# Helix packing against a Thermoprotei autoantigen homolog

The target is Sjogrens syndrome scleroderma autoantigen 1 from Thermoprotei, possibly a single domain of it: MVNNLGEEVNVNMSSEKVIKKMANLLRAGATLLSYSCPICKSPLFRLKSGEVICPKCGKRVFIVKDEMEERKVYLGLMLKNLEETILSKVNEINLIISKRNVDEIDDYVKLLIDLLEVLERVTKLSERVR

The starting design is a 70-residue minibinder: NNATKAEEEAMALQEKKDLKEGLELLARQIREFLAHPEELSPSLVKVFKRILKMTERIIRRLEREIAAMQ

Modelled complex:
């Protein structure tokens, strides 16, 4: 039963460190939630204060009062993260375009169309979940 | 509870403003390319115009959403 502890530790921060954080949260009365952090896939915990936190990345989320609000918070976080990711990629492509000759940018410009189509859709969904 | 709700709305408003600002930077860059269309292929001009229209559409939606939140 200890193979998991010794097998893979090199993914990111120490698994042992995260496990201790989870144990401390449970000891303090936090509740393990049924869904995971959209960024790092770590289990999410609800503190007694109502705050939802990811013990791996330490990000604080909105205060959650019931199960329905938990689902809305999770979905909203996922959509916000996706918006930020897409905009980051748009910015990277725009920088590439600004540095290259016009003969070299066709594929990047086509990718930009696709990213903007997705971004428009995600921003609409994010507003509906808000 | 009302203070927490106000803080959440202020964060959401700022996030929309930041997204709009990022798209405005993109639109400015595309307009710079289109200012000299003779240096672009006809197909590239067409695609840049499409990108600009898409970007402006998203910006107008964000502007309406921002206005509704204020």

The site lies mainly along two target helices. One presents Lys80, Leu87, Val90, Asn94 and Ile97. The other, beyond a loop bearing Val102, carries a nonpolar strip of Ile105, Val109, Leu112, Ile113, Leu116 and Leu119, bordered by Asp106, Glu117, Glu120 and Glu127. The binder lays its own two helices along this surface.

All the structures and outcomes described here are computed, and none has been checked by experiment. Each trial modifies the incumbent, the best design so far, and is judged against it. Mutated residues always belong to the binder, and their contact partners to the target.

## The helical faces and the connecting loop

The first trial, Leu26Thr, is predicted to be strongly deleterious. Leu26, in the binder's first helix, rests against target Asn94 and Leu116, whereas the variant cannot be placed reliably on the target. Being both short and polar, threonine may give up packing without gaining a hydrogen bond in return.

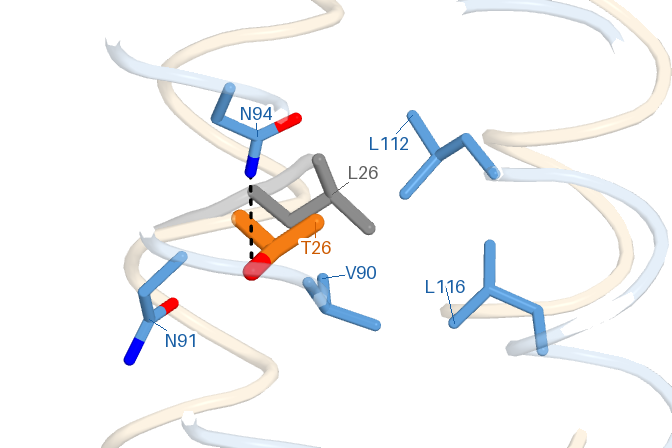
Leu26Thr, with the old side chain gray, the new one orange, and target residues including Val90, Asn94 and Leu116 blue. Throughout, dashed lines are the polar contacts of just the one model drawn; the text goes by what most predictions agree on, which may be fewer bonds.

With Phe33Trp/Arg50Ala/Arg61Ser, predicted affinity decreases. Tryptophan keeps the contact with target Ile97 and adds Ser98. In the second helix, however, Ala50 gives up Ile113 and a salt bridge to Glu117, and Ser61 no longer reaches Lys124. Losing the long arginines plausibly outweighs anything the larger ring adds.

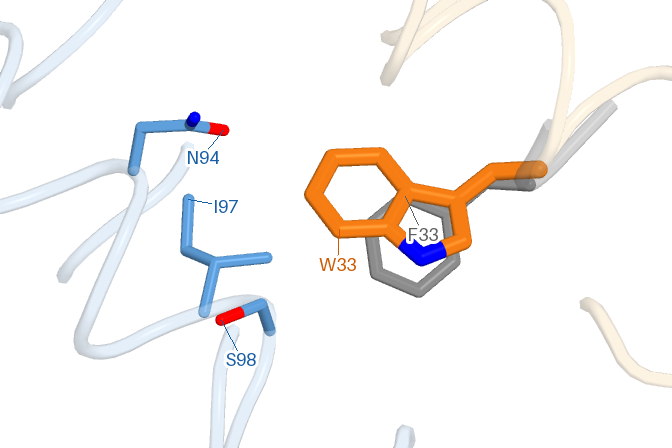
Phe33Trp beside target Asn94, Ile97 and Ser98.

Glu39Arg is predicted to be beneficial and enters the incumbent. Either side chain at this loop position only grazes target Val102, so direct contacts do not explain the gain. Elsewhere, binder Ile51 picks up Leu116 while Gln29 eases away from Asn94. A positive charge may better suit the acidic surface nearby.

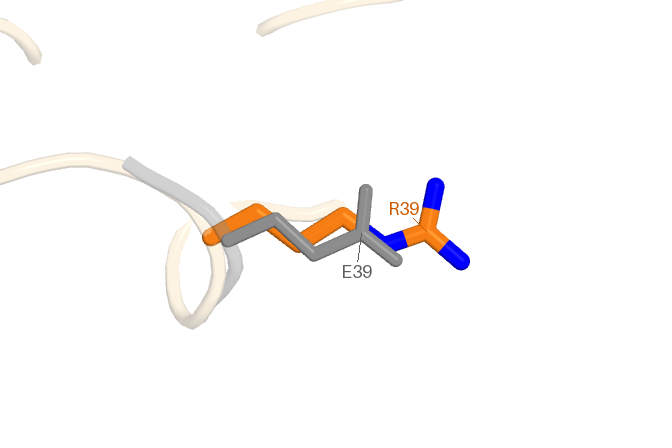
Glu39Arg, with no target residue near enough to draw.

Predicted affinity decreases sharply for Leu19Arg/Leu23Met/Phe33Ala. The original first-helix residues cover target Leu87, Leu119, Ile97 and Val102. The variant adopts another pose, with Met23 against target Ile19, Lys20 and Ala23, Arg19 near the like charge of that lysine, and Ala33 without a lasting partner. Removing so much nonpolar surface probably undermines the original fit.

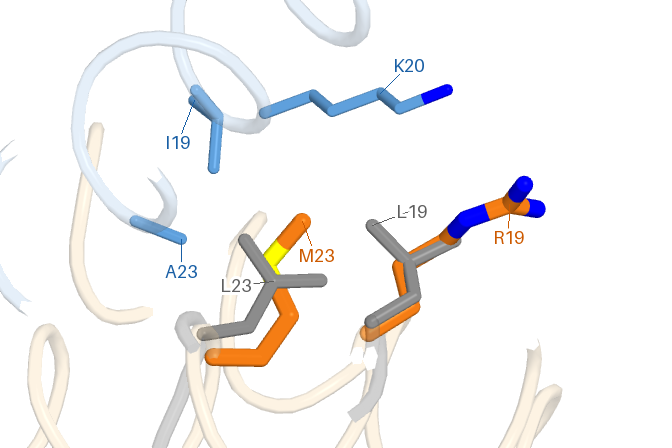
Leu23Met and Leu19Arg near target Ile19, Lys20 and Ala23, with the old binder superimposed on the new pose.

Leu19Ala/Leu26Val is also predicted to be strongly deleterious. Ala19 retains target Leu87 but loses Leu119, and Val26 retains Asn94 but loses Leu112 and Leu116. Shortening both leucines together likely leaves the interface underfilled.

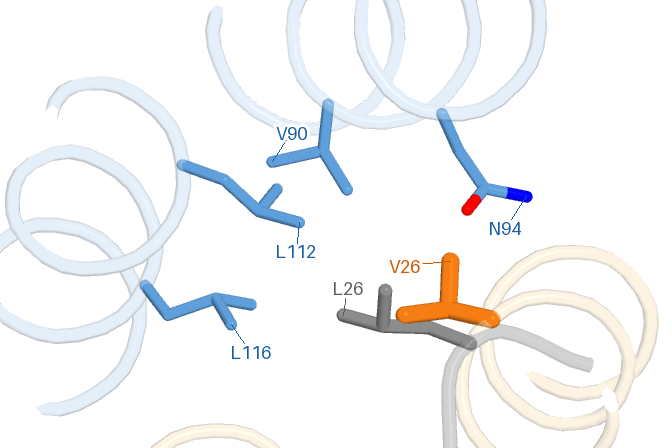
Leu26Val among target Val90, Asn94, Leu112 and Leu116.

## The nonpolar strip and its borders

Ile58Met is predicted to be neutral and is not retained. Isoleucine at this second-helix position touches target Glu120, while the longer methionine also reaches Leu116 and Leu119. Binder Leu23 loses its own contact with Leu119, so packing may simply be redistributed.

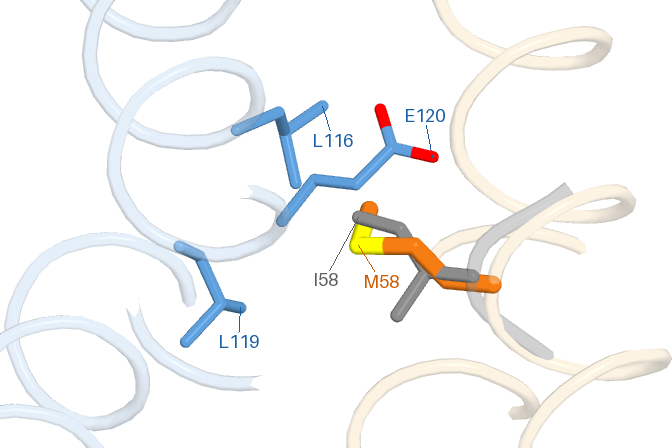
Ile58Met beside target Leu116, Leu119 and Glu120.

For Leu26Val/Met54Ile, predicted affinity increases, and both mutations are carried forward. Val26 trades target Asn94, Leu112 and Leu116 for Val90, and Ile54 keeps Leu116 and Glu117 while releasing Ile113. Binder Leu23, Phe33 and Phe48 gain Leu87, Ser98 and Ile105, respectively, suggesting that the helices settle differently. Valine at 26 has now appeared in both a loss and a gain, so the accompanying mutation matters.

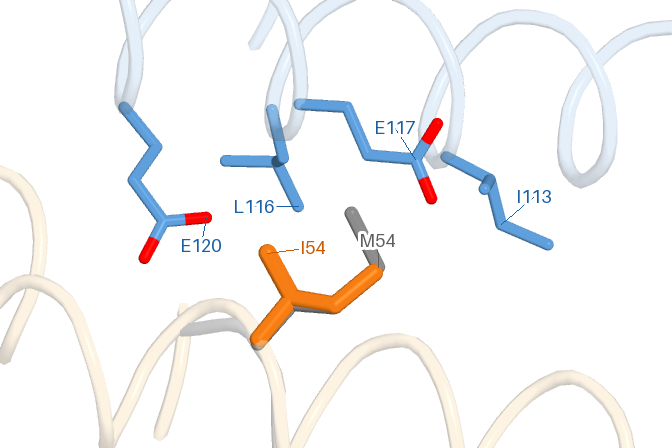
Met54Ile among target Ile113, Leu116, Glu117 and Glu120.

The combination Leu44Met/Ile58Met/Glu65Gln is predicted to be deleterious. Met58 adds target Leu119, and Gln65 replaces a repulsion from Glu127 with a hydrogen bond. Both look favorable, but Met44, while keeping Val109, exchanges Val102 and Ile105 for the charged Asp106. Binder Lys16 also loses its salt bridge to Glu127. Either loss could contribute.

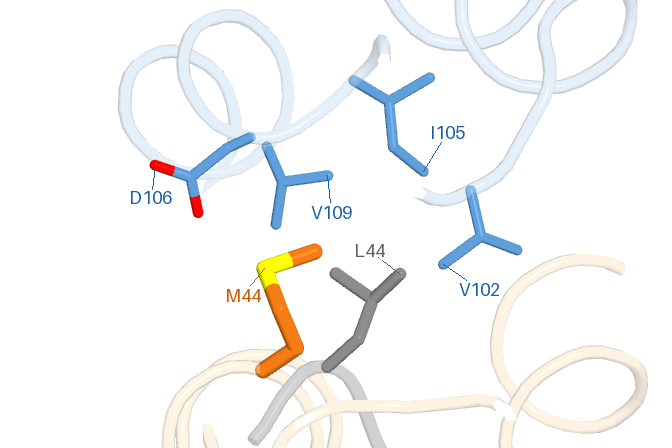
Leu44Met near target Val102, Ile105, Asp106 and Val109.

The reversion Arg39Glu decreases predicted affinity, so arginine stays. Contact with target Val102 remains marginal, and binder Leu23 loses Leu87. The result agrees with a longer-range preference for positive charge in the loop, although no salt bridge demonstrates it.

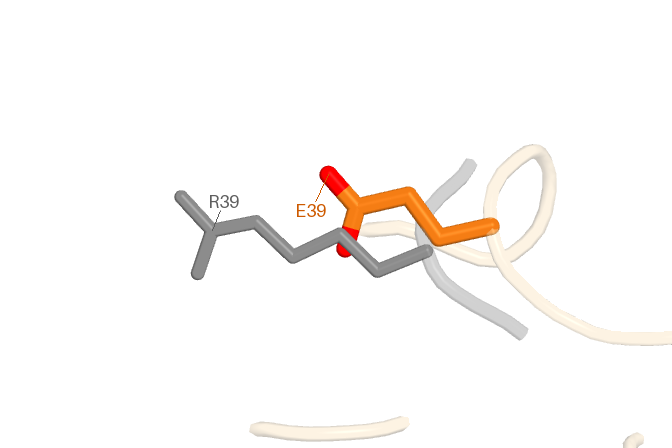
Arg39Glu, with no target residue within drawing distance.

Gln29Thr/Leu44Ile/Ile54Asp brings a large decrease in predicted affinity. In the incumbent, Gln29 brushes target Asn94, Leu44 sits among Val102, Ile105 and Val109, and Ile54 covers Leu116 and Glu117. No dependable arrangement emerges for the variant. Aspartate between a leucine and a glutamate is a plausible liability, though its effect is not isolated.

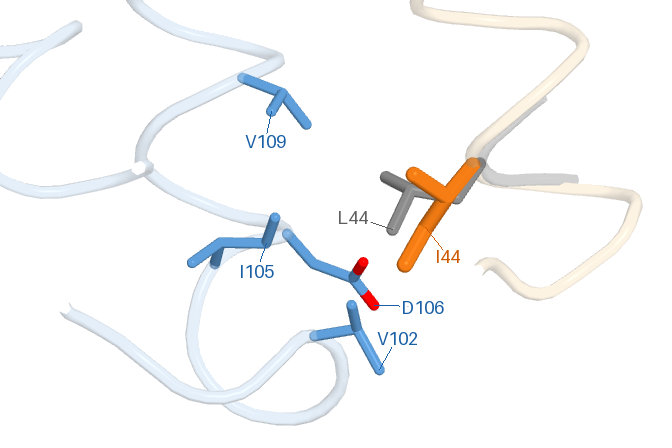
Leu44Ile near target Val102, Ile105 and Val109, with the variant superimposed on the earlier pose.

Phe33Leu/Val47Ile/Arg57Lys is predicted to be highly deleterious. The original residues supply packing against target Ile97 and Ser98, packing against Val109 and Ile113, and a salt bridge to Glu120, respectively. Each replacement preserves nonpolar character or charge, yet the binder's placement becomes uncertain. Shape and reach seem to matter at one or more of these positions.

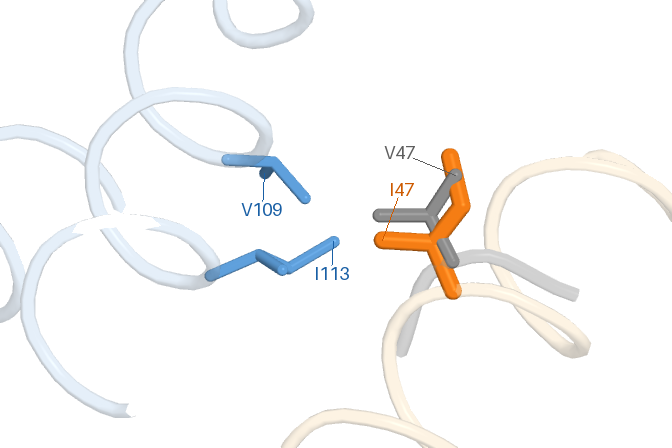
Val47Ile beside target Val109 and Ile113.

## Around target Asn94 and Glu127

Predicted affinity increases with Gln29Asn, which joins the incumbent. Glutamine only skims target Asn94, whereas asparagine lies against it and hydrogen-bonds to both Asn94 and Ser98. One methylene less apparently puts the amide at a better distance from these polar partners. Farther away, binder Arg61 gains a hydrogen bond to Thr123.

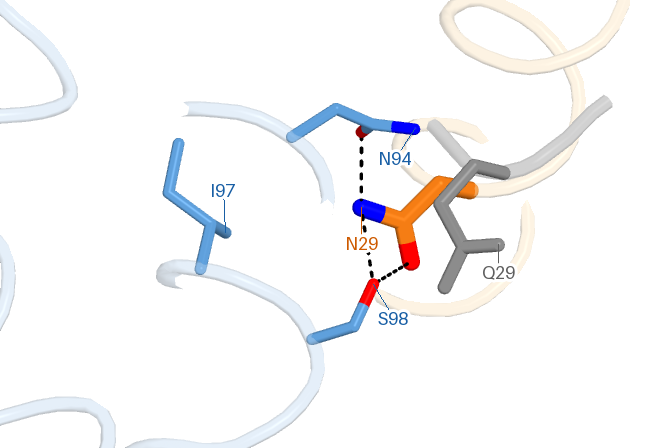
Gln29Asn with target Asn94, Ile97 and Ser98.

Ile58Ser/Glu65Lys is predicted to be strongly deleterious. Ile58 normally leans on target Glu120 and Glu65 lies close to Glu127, but the variant has no well-defined binding mode. Lysine should complement that glutamate, which casts suspicion on the small, polar serine without proving it responsible.

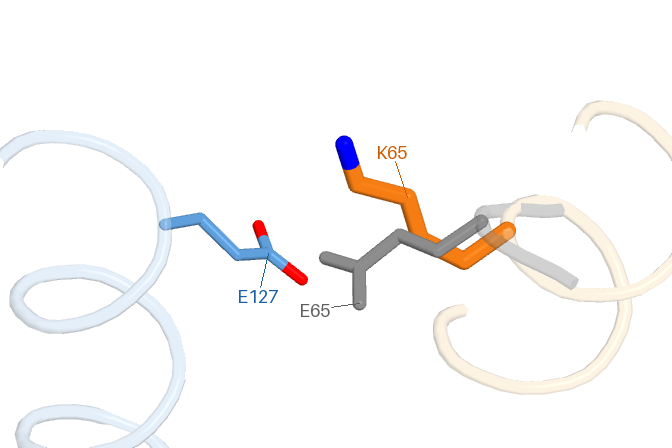
Glu65Lys beside target Glu127.

With Phe48Arg, predicted affinity decreases steeply. The second-helix phenylalanine presses against target Val109, while arginine makes only glancing contact with Asn94 and Ile97. Binder Val26 and Asn29 both lose their hold on Asn94. A charge in place of this ring appears to disturb the neighboring polar contacts as well as the packing.

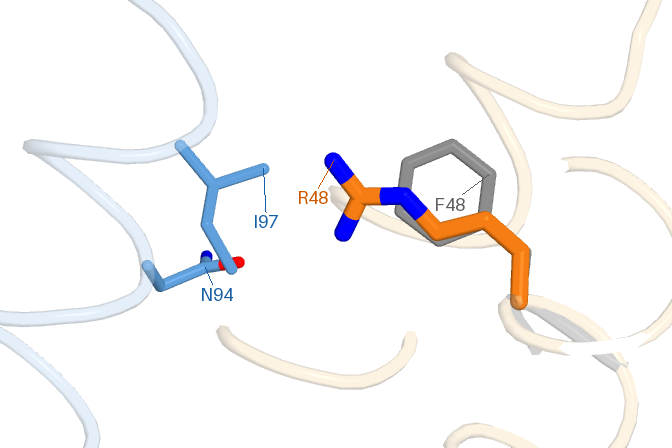
Phe48Arg near target Asn94 and Ile97, with the old binder superimposed on the new pose.

Glu15Asp/Arg61Gln/Glu65Tyr is likewise predicted to be very deleterious. Asp15 still touches target Lys80 but loses the salt bridge and lies near the like-charged Glu84. Gln61 keeps Lys124 but drops the hydrogen bond to Thr123. Tyr65 removes a repulsion from Glu127, yet binder Lys16 shifts its salt bridge from that residue to Glu83. Relieving one unfavorable charge pair seems insufficient to offset these changes.

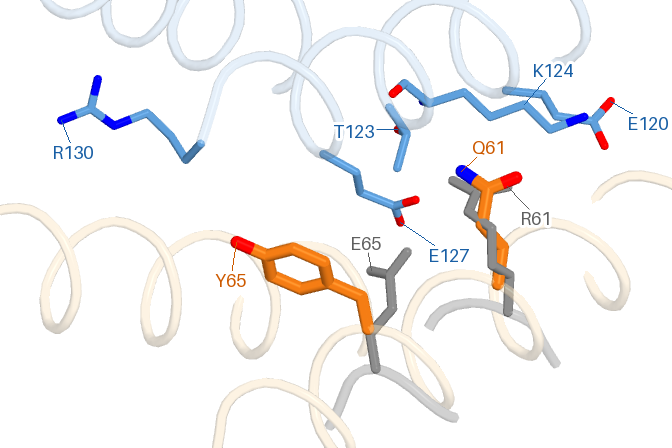
Arg61Gln and Glu65Tyr near target Thr123, Lys124, Glu127 and Arg130.

## The central pocket and the target loop

Val26His/Val47Glu/Ile58Met is predicted to be beneficial, and all three mutations pass into the incumbent. Where Val26 merely touches target Asn94, His26 hydrogen-bonds to it and fits against Val90, Leu112 and Leu116. A ring with polar nitrogens plausibly suits this mixed pocket. Met58 adds Leu116 and Leu119, and Glu47 preserves contact with Val109 and Ile113 despite approaching the like charge of Asp106. Histidine is an attractive explanation, since Ile58Met alone is predicted to be neutral in an earlier background, but the contributions are not separated.

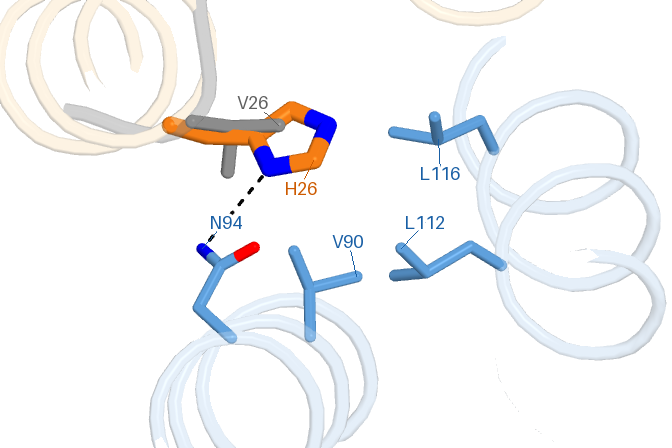
Val26His among target Val90, Asn94, Leu112 and Leu116, with the old binder superimposed on the new pose.

Leu44Ile/Arg61Ile greatly decreases predicted affinity. Leu44 and Arg61 engage opposite ends of the site, around target Val102 and at Thr123 and Lys124. The variant binds in a different modelled pose, with Ile44 on target Leu125 and Val129 and Ile61 lacking a stable partner. Altering both ends may remove what keeps the second helix in register.

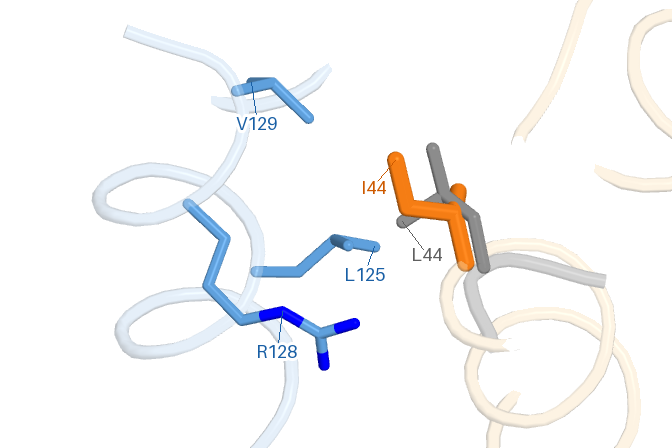
Leu44Ile near target Leu125, Arg128 and Val129, with the old binder superimposed on the new pose.

Ile30Leu is predicted to be strongly deleterious. This first-helix isoleucine scarcely reaches target Asn94, and leucine makes no persistent contact, so direct interactions hardly account for the size of the effect. Binder Phe48 loses target Ile97, hinting that Ile30 helps position other side chains.

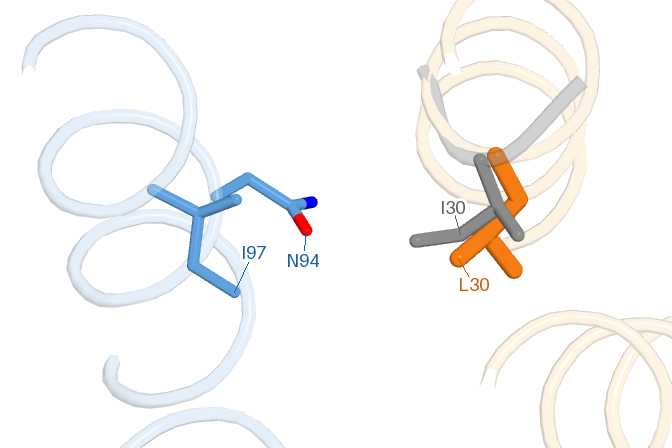
Ile30Leu beside target Asn94 and Ile97.

For Glu8Gln/Leu44Tyr/Glu65Gln, predicted affinity decreases markedly. Glu8 has no regular partner in the incumbent, Glu65 lies against target Glu127, and Leu44 fills the space between Val102, Ile105 and Val109. The variant's position on the target is unresolved. Tyrosine may be too bulky for that space, although the other mutations could contribute.

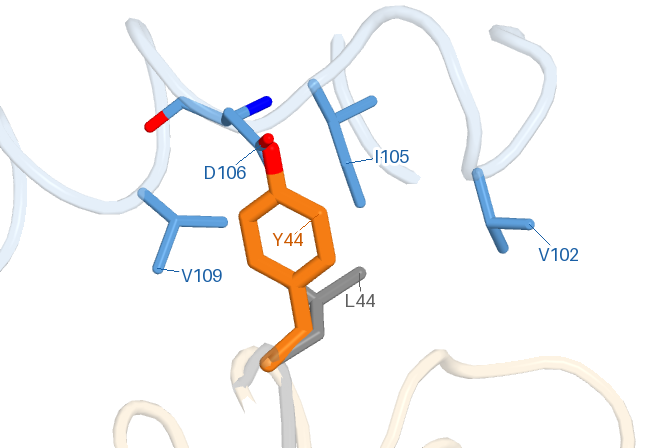
Leu44Tyr near target Val102, Ile105 and Val109, with the variant superimposed on the earlier pose.

## The interface as a whole

The best design is Leu26His/Gln29Asn/Glu39Arg/Val47Glu/Met54Ile/Ile58Met. Its interface is modelled with confidence, and it is predicted to be far better than the starting design.

Its sequence is: NNATKAEEEAMALQEKKDLKEGLELHARNIREFLAHPERLSPSLVKEFKRILKITERMIRRLEREIAAMQ

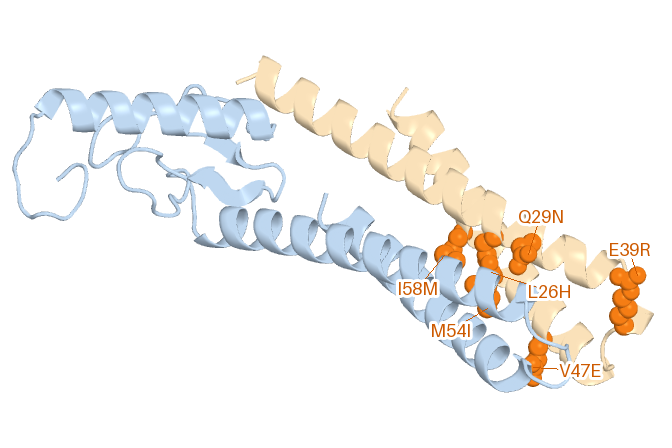
The final complex, with the target pale blue, the binder pale orange, and side chains that differ from the start as orange spheres.

The predictions favor a binder that covers the target's nonpolar strip with closely fitting side chains: Leu44, Phe48, Ile51, Ile54 and methionine or isoleucine at 58, with Phe33 on target Ile97. Around target Asn94 they favor side chains that both pack and hydrogen-bond, namely Asn29 and, in the combination tested, His26. Along the acidic border, the preferred design pairs binder Arg50, Arg57 and Lys16 with target Glu117, Glu120 and Glu127, and Arg61 with Thr123. In the binder's loop, arginine is preferred to glutamate at 39.

The clearest things to avoid, each tested alone, are threonine at 26, leucine at 30 and arginine at 48. Every variant that replaces Leu19, Phe33, Leu44 or Arg61, or puts a small polar residue at 54 or 58, is also predicted to lose affinity, though always alongside other mutations. The same holds for Glu65, despite its like-charged neighbor. In these models, keeping the right chemical class is not always enough, and the length and branching of a side chain deserve equal care.